# Reading a Binder Interface on Thioredoxin, One Substitution at a Time

The target is a thioredoxin from Polyangiales, and the sequence shown may be only one domain of it. Thioredoxins are small proteins best known for thiol–disulfide exchange. The binder is a minibinder, a small helical protein of 86 residues. All structures and outcomes below were computed; nothing here was measured in an assay.

Target sequence: MTILGGSSGFGPRGGDGKPPEVPVVTERDFEAKVLRSELPVLLEFFSARSAVSKQVATEVAAFAKDMTGKVAVYRVDADKSPIIVRQLRVQQIPTFMLFAEQRVADAQVGPLRKRDLQAMVEPFLPRQAGALKVPEVAQLLQKGAIAMVDTRDAGAFGRAHLPKATHIPLEEVKGRIAELYMLPGQPVLYCRSGDKTKELVAELAADGVEAAFMEGGLLAWEAEGLPIQRG

Starting binder sequence: SRRRRLERALDRLERELRRLARNPRERRVVDRVFAELYALPDEELEAMLREFERGSVNAFIRFARDHLGLEDFQIFAQLMVEEARQ

Modelled complex:
Amino acid sequence: MTILGGSSGFGPRGGDGKPPEVPVVTERDFEAKVLRSELPVLLEFFSARSAVSKQVATEVAAFAKDMTGKVAVYRVDADKSPIIVRQLRVQQIPTFMLFAEQRVADAQVGPLRKRDLQAMVEPFLPRQAGALKVPEVAQLLQKGAIAMVDTRDAGAFGRAHLPKATHIPLEEVKGRIAELYMLPGQPVLYCRSGDKTKELVAELAADGVEAAFMEGGLLAWEAEGLPIQRG
Amino acid sequence: SRRRRLERALDRLERELRRLARNPRERRVVDRVFAELYALPDEELEAMLREFERGSVNAFIRFARDHLGLEDFQIFAQLMVEEARQ
Repeated sequence: MTILGGSSGFGPRGGDGKPPEVPVVTERDFEAKVLRSELPVLLEFFSARSAVSKQVATEVAAFAKDMTGKVAVYRVDADKSPIIVRQLRVQQIPTFMLFAEQRVADAQVGPLRKRDLQAMVEPFLPRQAGALKVPEVAQLLQKGAIAMVDTRDAGAFGRAHLPKATHIPLEEVKGRIAELYMLPGQPVLYCRSGDKTKELVAELAADGVEAAFMEGGLLAWEAEGLPIQRG
Repeated sequence: SRRRRLERALDRLERELRRLARNPRERRVVDRVFAELYALPDEELEAMLREFERGSVNAFIRFARDHLGLEDFQIFAQLMVEEARQ
């Protein structure tokens, strides 16, 4: 009985052991593939003259394969795309740049390992419906990955709310679904204590609309001493 | 082939949305979005369909956001939610 029987050469995982090469984008297709992408886009700026770029290529390709359907991964040849390099102010090779939410969301210089690339993209991966704790919400807001929706009544909102929160009263959310998708980040709903938005998020998920809510609501946010906007 | 399978899945979804559409404007909204969907590369289209098959409309609604004005986008988002309720 051989261990090699049946599993050699099958499927994307464990096929020939070589991940597909990472596609190169140029100034010609940058807008279509990077700026207009529906997925977060990770770019590696590389040069044929860089030994470091060559050394990381296999690990970057393996990361790209793991991220299929979640993050688009491309390379930019810094020697052949000087306009992109200048406009994005790339000064060192390799540089990794993340595009998400229609902007440059992060940039890191130097060789990155797969775990570093994972940490870089993690805040911007699509979120399933569910609860987020206040410290996690605060971190994601700082990174620009989420946008808060205050579902309390207008009077409560006017007195105090999370900075830059959009106001959509609880009973109006189901009729204003499109607005959730126009936010400058993934929608996270909150109410006073979290109970009402927990129920709403479950109802939205049943309709196929995946959104998250802040566990503990505004009360938990205030208990952490986090910033409040008035008016 | 992969492309043919993806296009058959798109065609099924397009037909259901057109059935749910209540007037010529709503049907034109569906046609507009699907014209752009058929132009997507296989990898992107497959990812969107896979997410939809898991019960999420988010990828399709986000796609439509980039191709429609606000009123037509609201129409498409509502049609997707109605289809998901089936």

The site centres on a target helix bearing Ile177, Ala178, Glu179, Tyr181 and Met182. Beside it lie Ala205, Ala206 and Asp207, at the end of another helix, and a loop of Gly208, Val209 and Glu210. The surface therefore offers a largely nonpolar patch with acidic residues at its edge.

The starting binder met this surface mainly with its fourth and fifth helices. From helix 4, Asn58, Ile61, Arg62 and Arg65 all reached target Tyr181. From helix 5, Phe73 lay across target Ala178, Tyr181 and Met182, while Arg85 formed a salt bridge with target Asp207. Each candidate below was built from the best design so far and compared with it.

## p.Ser56Val and p.Leu70Gln

Binder Ser56, in the loop before helix 4, rested against target Glu210. Binder Leu70, on helix 5, had no steady contact with the target. The first substitution removed a polar group; the second introduced one.

The candidate was predicted to bind far more weakly, and the starting design was kept. The model found no reliable placement for it, so there were no new contacts to read. Valine cannot offer a polar group to the charged Glu210, which may have contributed, but the two substitutions were not separated.

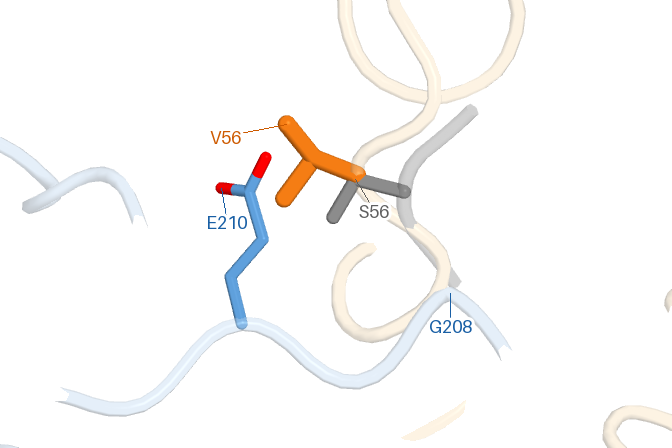
Binder p.Ser56Val near target Gly208 and Glu210, with the variant laid onto the earlier design's pose; the old side chain is gray, the new one orange and the target's residues blue. These views use one predicted model apiece and draw its polar contacts as dashes; the text counts only contacts that most of the models share.

## p.Arg65Lys and p.Ala84Met

The side chain of binder Arg65 hydrogen-bonded to the backbone of target Tyr181 and lay against Met182. Binder Ala84, near the end of helix 5, only grazed target Asp207 and Gly208.

By the model, this candidate was about as likely to bind as its parent, and it was not carried forward. Lys65 kept both of Arg65's contacts, plausibly because it is also long and positively charged. Met84 gained fuller contact with Asp207 and Gly208, yet this brought no predicted benefit overall.

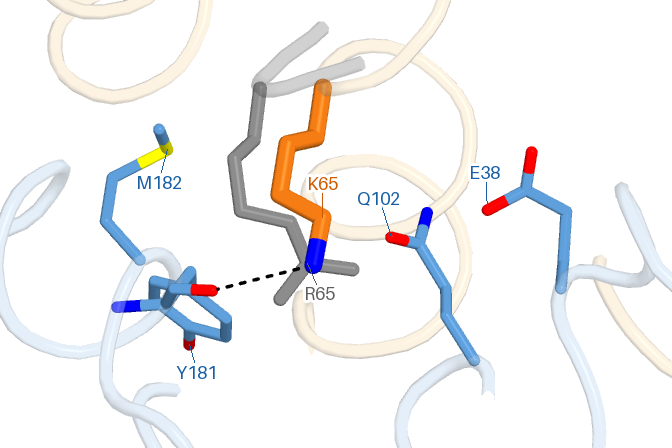
Binder p.Arg65Lys, shown with target Glu38, Gln102, Tyr181 and Met182.

## p.Arg65His and p.Val81Ala

Position 65 was changed again, this time to a shorter, ring-shaped side chain. Alongside it, binder Val81 on helix 5, which touched target Asp207, was trimmed to alanine.

Predicted affinity decreased sharply, so the best design so far stayed in place. No dependable pose emerged. Histidine is shorter than arginine or lysine and may not have replaced the contacts at Tyr181 and Met182, though the loss of Val81's bulk could also have mattered.

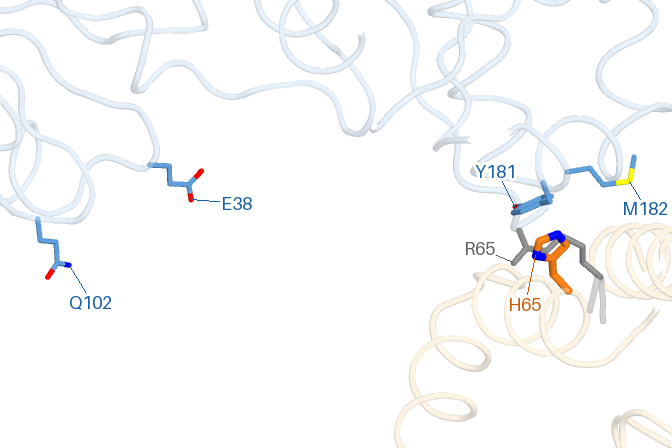
Binder p.Arg65His, shown with target Glu38, Gln102, Tyr181 and Met182.

## p.Asn58Leu and p.Phe63Met

Binder Asn58 hydrogen-bonded to target Tyr181 and to the backbone of target Glu210, and touched both residues. Binder Phe63, also on helix 4, lay against target Glu38. The candidate placed leucine at 58 and methionine at 63.

It scored far below the best design so far and was set aside, again without a trustworthy pose. Leucine cannot make the hydrogen bonds of asparagine, a possible reason for the drop. The share due to Phe63 is unknown.

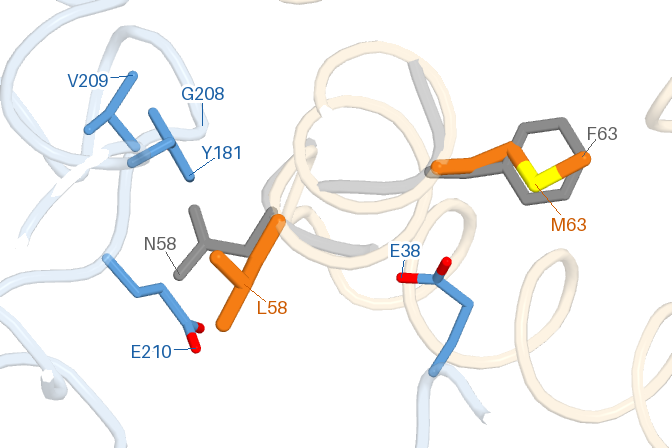
Binder p.Asn58Leu and p.Phe63Met near target Glu38, Tyr181, Gly208, Val209 and Glu210, with the variant laid onto the earlier design's pose.

## p.Ala84Arg

This single substitution returned to binder position 84, where alanine made only slight contact with target Asp207 and Gly208. Arginine brought both length and positive charge.

The candidate was predicted to bind more tightly and became the best design so far. Arg84 lay more fully against Asp207 and Gly208, and the binder shifted on the surface. A positive charge near acidic Asp207 is a likely advantage, although the model showed no distinct salt bridge from Arg84.

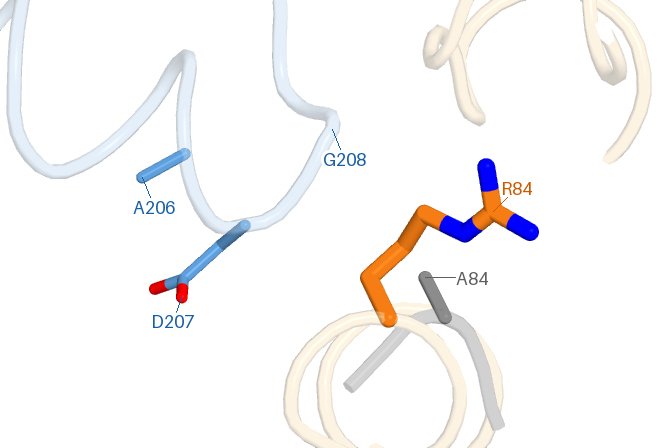
Binder p.Ala84Arg, shown with target Ala206, Asp207 and Gly208.

## p.Arg65Phe and p.Arg84His

Two binder arginines were replaced together. Arg65 still hydrogen-bonded through its side chain to the backbone of target Tyr181, and the newly placed Arg84 covered target Asp207 and Gly208.

The result was expected to be a far weaker binder, and both arginines were retained. The model gave no settled arrangement. Phenylalanine cannot form Arg65's hydrogen bond, and histidine is shorter than Arg84; either change, or both, may lie behind the loss.

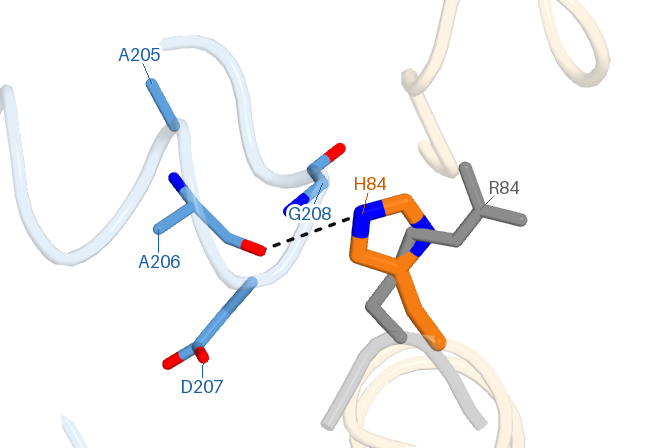
Binder p.Arg84His, shown with target Ala205, Ala206, Asp207 and Gly208.

## p.Asn58Lys and p.Arg85Lys

Binder Asn58 still had its hydrogen bonds to target Tyr181 and to the backbone of Glu210. Binder Arg85 touched target Asp207 and formed a salt bridge with it. Lysine was placed at both positions.

Predicted affinity fell steeply, and the candidate was not kept. The binder moved. Lys58 gained a salt bridge with Glu210 but lost the hydrogen bonds, while Lys85 still touched Asp207 without the salt bridge. Losing that charge pairing may have outweighed the new one, but the pair cannot be untangled.

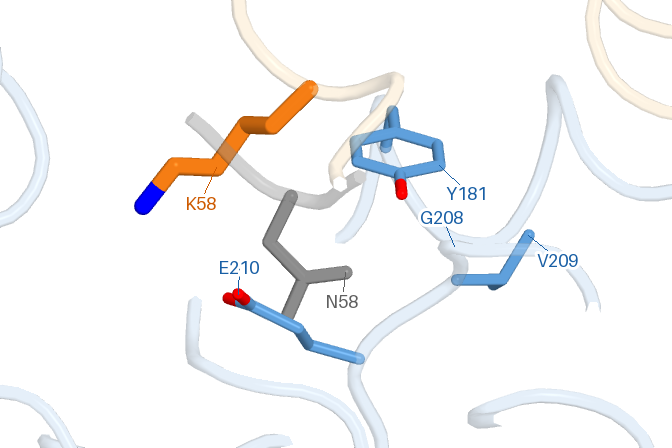
Binder p.Asn58Lys, shown with target Tyr181, Gly208, Val209 and Glu210.

## p.Asn58Ser and p.Ile61Ala

Both substitutions shortened side chains on helix 4. Asn58 had the contacts just described, and binder Ile61 lay against target Tyr181.

By the model, this candidate was more likely to bind, and it became the best design so far. Ser58 hydrogen-bonded to Tyr181 and Glu210, and Ala61 still touched Tyr181. After a shift in pose, binder Ser56 also hydrogen-bonded to Glu210 and Ala77 reached Ile177, while Arg84 lost its contact with Gly208. Smaller side chains may have let the helix settle better, but neither can be credited alone.

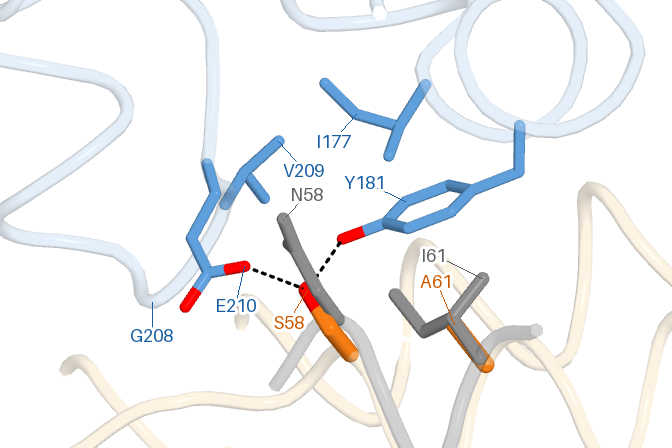
Binder p.Asn58Ser and p.Ile61Ala, shown with target Ile177, Tyr181, Gly208, Val209 and Glu210.

## p.Phe73Glu

Binder Phe73 lay against target Ala178, Tyr181 and Met182, in the nonpolar part of the site. This candidate changed nothing else, putting a negatively charged side chain in place of the aromatic ring.

It was predicted to bind far more weakly, and Phe73 was kept. No convincing pose remained. Because the substitution stood alone, the loss can be assigned to it: a charged glutamate is probably a poor match for a patch that had accommodated a nonpolar ring.

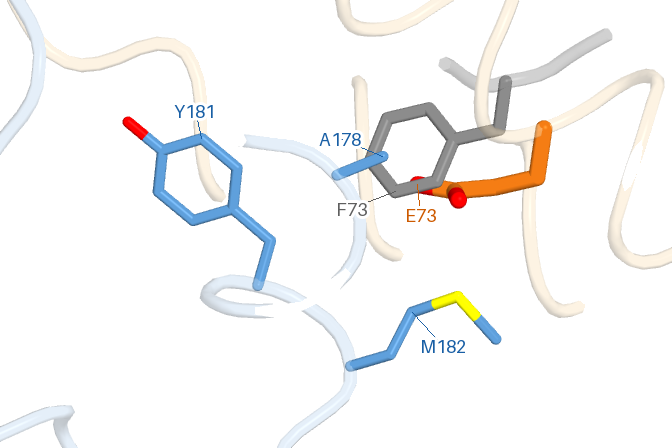
Binder p.Phe73Glu, shown with target Ala178, Tyr181 and Met182.

## p.Val57Phe and p.Ala77Val

Binder Val57, at the start of helix 4, touched target Gly208 and Val209 and shared a backbone-to-backbone hydrogen bond with Gly208. Binder Ala77, on helix 5, touched target Ile177. Both were enlarged.

The candidate scored level with the best design so far and was not adopted. Phe57 kept the earlier contacts and added Tyr181; Val77 added Ala178. Ser58, meanwhile, exchanged its hydrogen bond to Glu210's side chain for one to that residue's backbone. The added contact is clear, but the contacts do not explain why it brought no predicted gain.

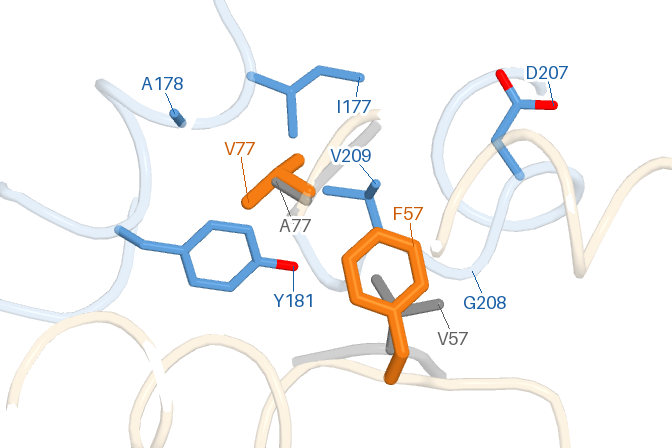
Binder p.Val57Phe and p.Ala77Val near target Ile177, Ala178, Tyr181, Asp207, Gly208 and Val209, with the old binder laid onto the new pose.

## p.Ser58Gly and p.Leu70Phe

Binder Ser58 hydrogen-bonded to target Tyr181 and Glu210. Binder Leu70 made only slight contact with target Ala178 and Met182. One substitution removed a side chain; the other enlarged one.

Predicted affinity increased, and the candidate became the best design so far. Gly58 gave up the hydrogen bonds and left only marginal contact, whereas Phe70 lay against Ala178, Glu179 and Met182. The larger nonpolar surface of Phe70 plausibly compensated, though no candidate tested it alone.

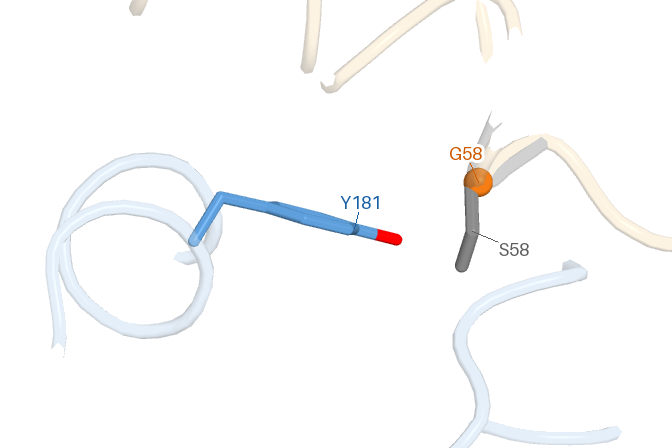
Binder p.Ser58Gly near target Tyr181, with the old binder laid onto the new pose.

## p.Val57Phe, p.Arg62Tyr and p.Ala77Val

The pair at 57 and 77 returned in the new background, joined by a change at binder Arg62, which formed a salt bridge with target Glu38 and touched Tyr181. Val57 held its backbone hydrogen bond to Gly208, and Ala77 only skimmed Ile177.

This candidate was expected to be a stronger binder and became the best design so far. Phe57 reached Tyr181, Gly208 and Val209, Val77 reached Ile177 and Ala178, and Tyr62 kept Tyr181 but lost the salt bridge. Greater nonpolar and aromatic contact may explain the gain. The earlier pair had been neutral, so Tyr62 or the altered background may have mattered, but this was not isolated.

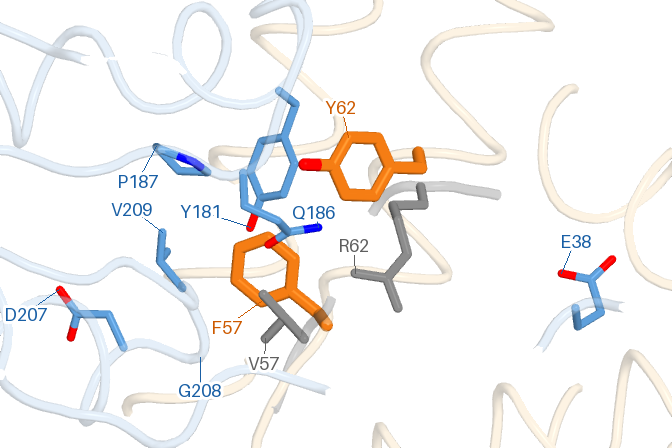
Binder p.Val57Phe and p.Arg62Tyr, shown with target Glu38, Tyr181, Gln186, Pro187, Asp207, Gly208 and Val209.

## p.Phe57Val and p.Phe73Leu

Here two phenylalanines were reduced to smaller nonpolar side chains. Phe57 touched target Tyr181, Gly208 and Val209; Phe73 touched Ala178, Tyr181 and Met182.

The candidate scored below the best design so far, by a plain margin, and was dropped. Val57 kept its backbone hydrogen bond and its contact with Gly208, and Leu73 kept Ala178 and Met182, but both lost Tyr181. New hydrogen bonds from Gln74 did not offset the change. Less aromatic surface against Tyr181 is a reasonable explanation.

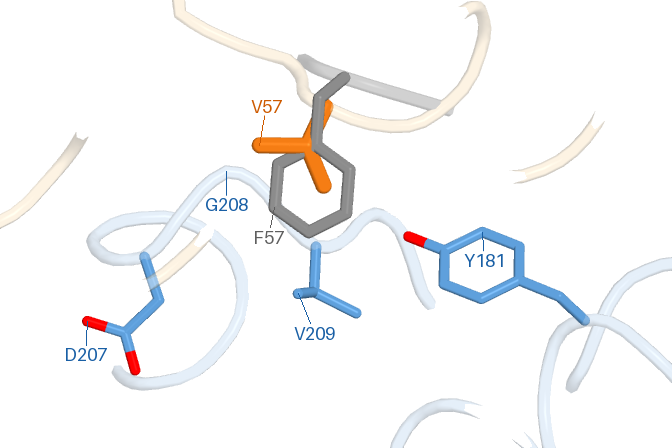
Binder p.Phe57Val, shown with target Tyr181, Asp207, Gly208 and Val209.

## p.Phe70Tyr, p.Phe73Trp and p.Gln74Ser

Three neighbours on helix 5 changed together. Phe70 touched target Ala178, Glu179 and Met182; Phe73 touched Ala178, Tyr181 and Met182; Gln74 lay against Ala178.

By the model, the candidate was much less likely to bind, and it was rejected. Tyr70 kept only Met182, Trp73 preserved all of Phe73's contacts, and Ser74 scarcely met Ala178. The reduced contact at 70 and 74 may have contributed, as may tryptophan's extra bulk in the shifted pose.

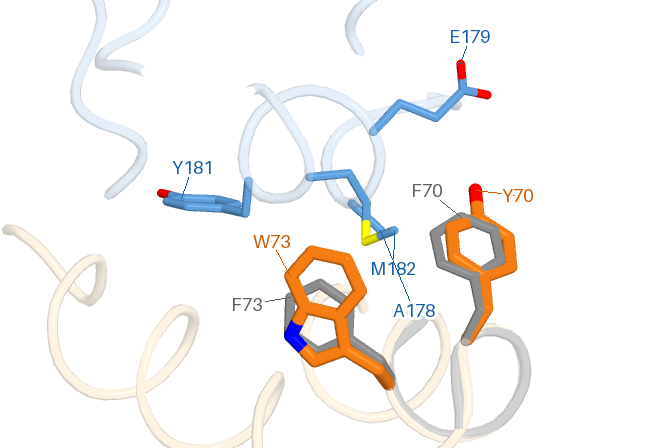
Binder p.Phe73Trp and p.Phe70Tyr near target Ala178, Glu179, Tyr181 and Met182, with the old binder laid onto the new pose.

## p.Phe57Ala, p.Phe73Val and p.Arg84Met

This candidate shortened both phenylalanines further and removed the charge of Arg84, which covered target Asp207 and Gly208.

It was predicted to bind far more weakly, so all three residues stayed. Ala57 retained only the backbone hydrogen bond to Gly208, and Val73 barely met Ala178. Met84 still touched Asp207 and Gly208. The lost nonpolar contact at 57 and 73 is a likely cause, with the missing charge at 84 a possible addition.

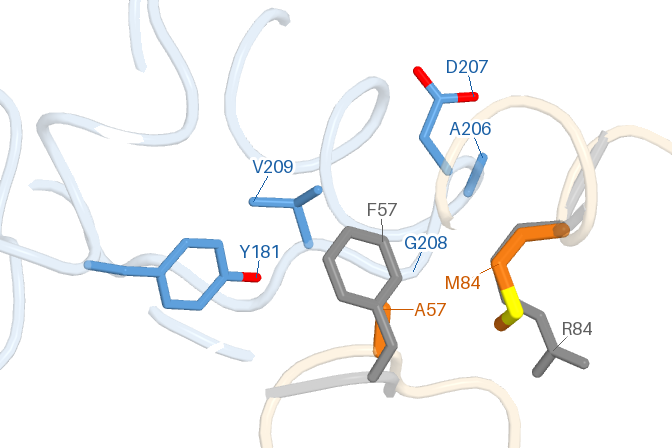
Binder p.Phe57Ala and p.Arg84Met, shown with target Tyr181, Ala206, Asp207, Gly208 and Val209.

## p.Glu44His

Binder Glu44, on helix 3, had no steady contact with the target. The substitution exchanged its negative charge for a histidine ring.

Predicted binding was essentially unchanged, and the best design so far was retained. His44 made no steady contact either, which fits the lack of effect.

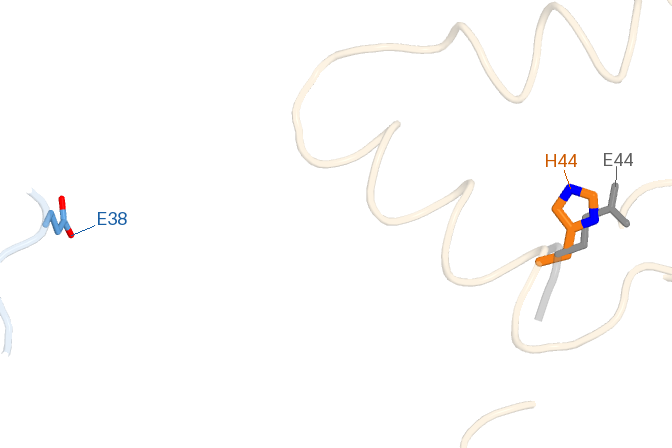
Binder p.Glu44His, shown with target Glu38.

## The best design overall

The best design overall was the one reached with p.Val57Phe, p.Arg62Tyr and p.Ala77Val. It was predicted to bind far more tightly than the starting design, and its modelled interface was confident.

Best binder sequence: SRRRRLERALDRLERELRRLARNPRERRVVDRVFAELYALPDEELEAMLREFERGSFGAFAYFARDHLGFEDFQIFVQLMVEERRQ

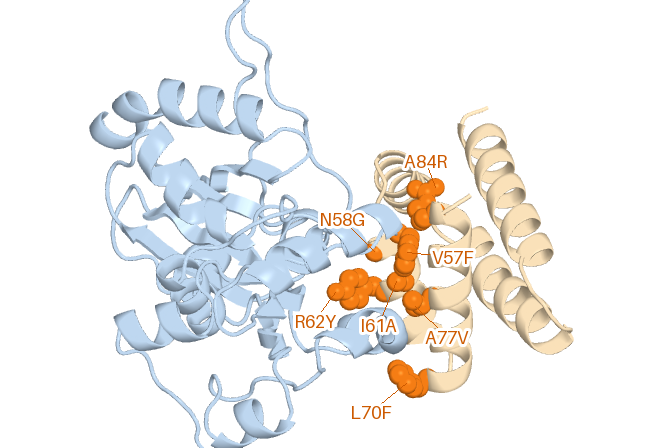
The whole complex, with the target in pale blue, the binder in pale orange and the side chains that differ from the start as orange spheres.

## What this target wants from a binder

The predictions favored a nonpolar, largely aromatic face against target Ala178, Tyr181 and Met182. Binder position 73 was central: glutamate alone was very costly, and every candidate with leucine, valine or tryptophan there also fell, though in company. Phenylalanine is the choice to keep. Phenylalanine at 57 and 70, tyrosine at 62 and valine at 77 belonged to the best design, but their separate contributions remain unresolved.

Near target Asp207, the predictions favored positive charge. Arginine at 84 helped on its own, and arginine at 85 supplied a salt bridge. At 65, a long, basic side chain was favored: lysine was tolerated, while histidine and phenylalanine appeared only in candidates that failed.

Where helix 4 passes Tyr181, small residues were favored: glycine at 58 and alanine at 61. Leucine and lysine at 58 came with large losses, each beside another change. The main things to avoid are charge in the nonpolar patch, shrinking its aromatic residues, and giving up the arginines near Asp207. More contact alone was no guarantee of a better prediction.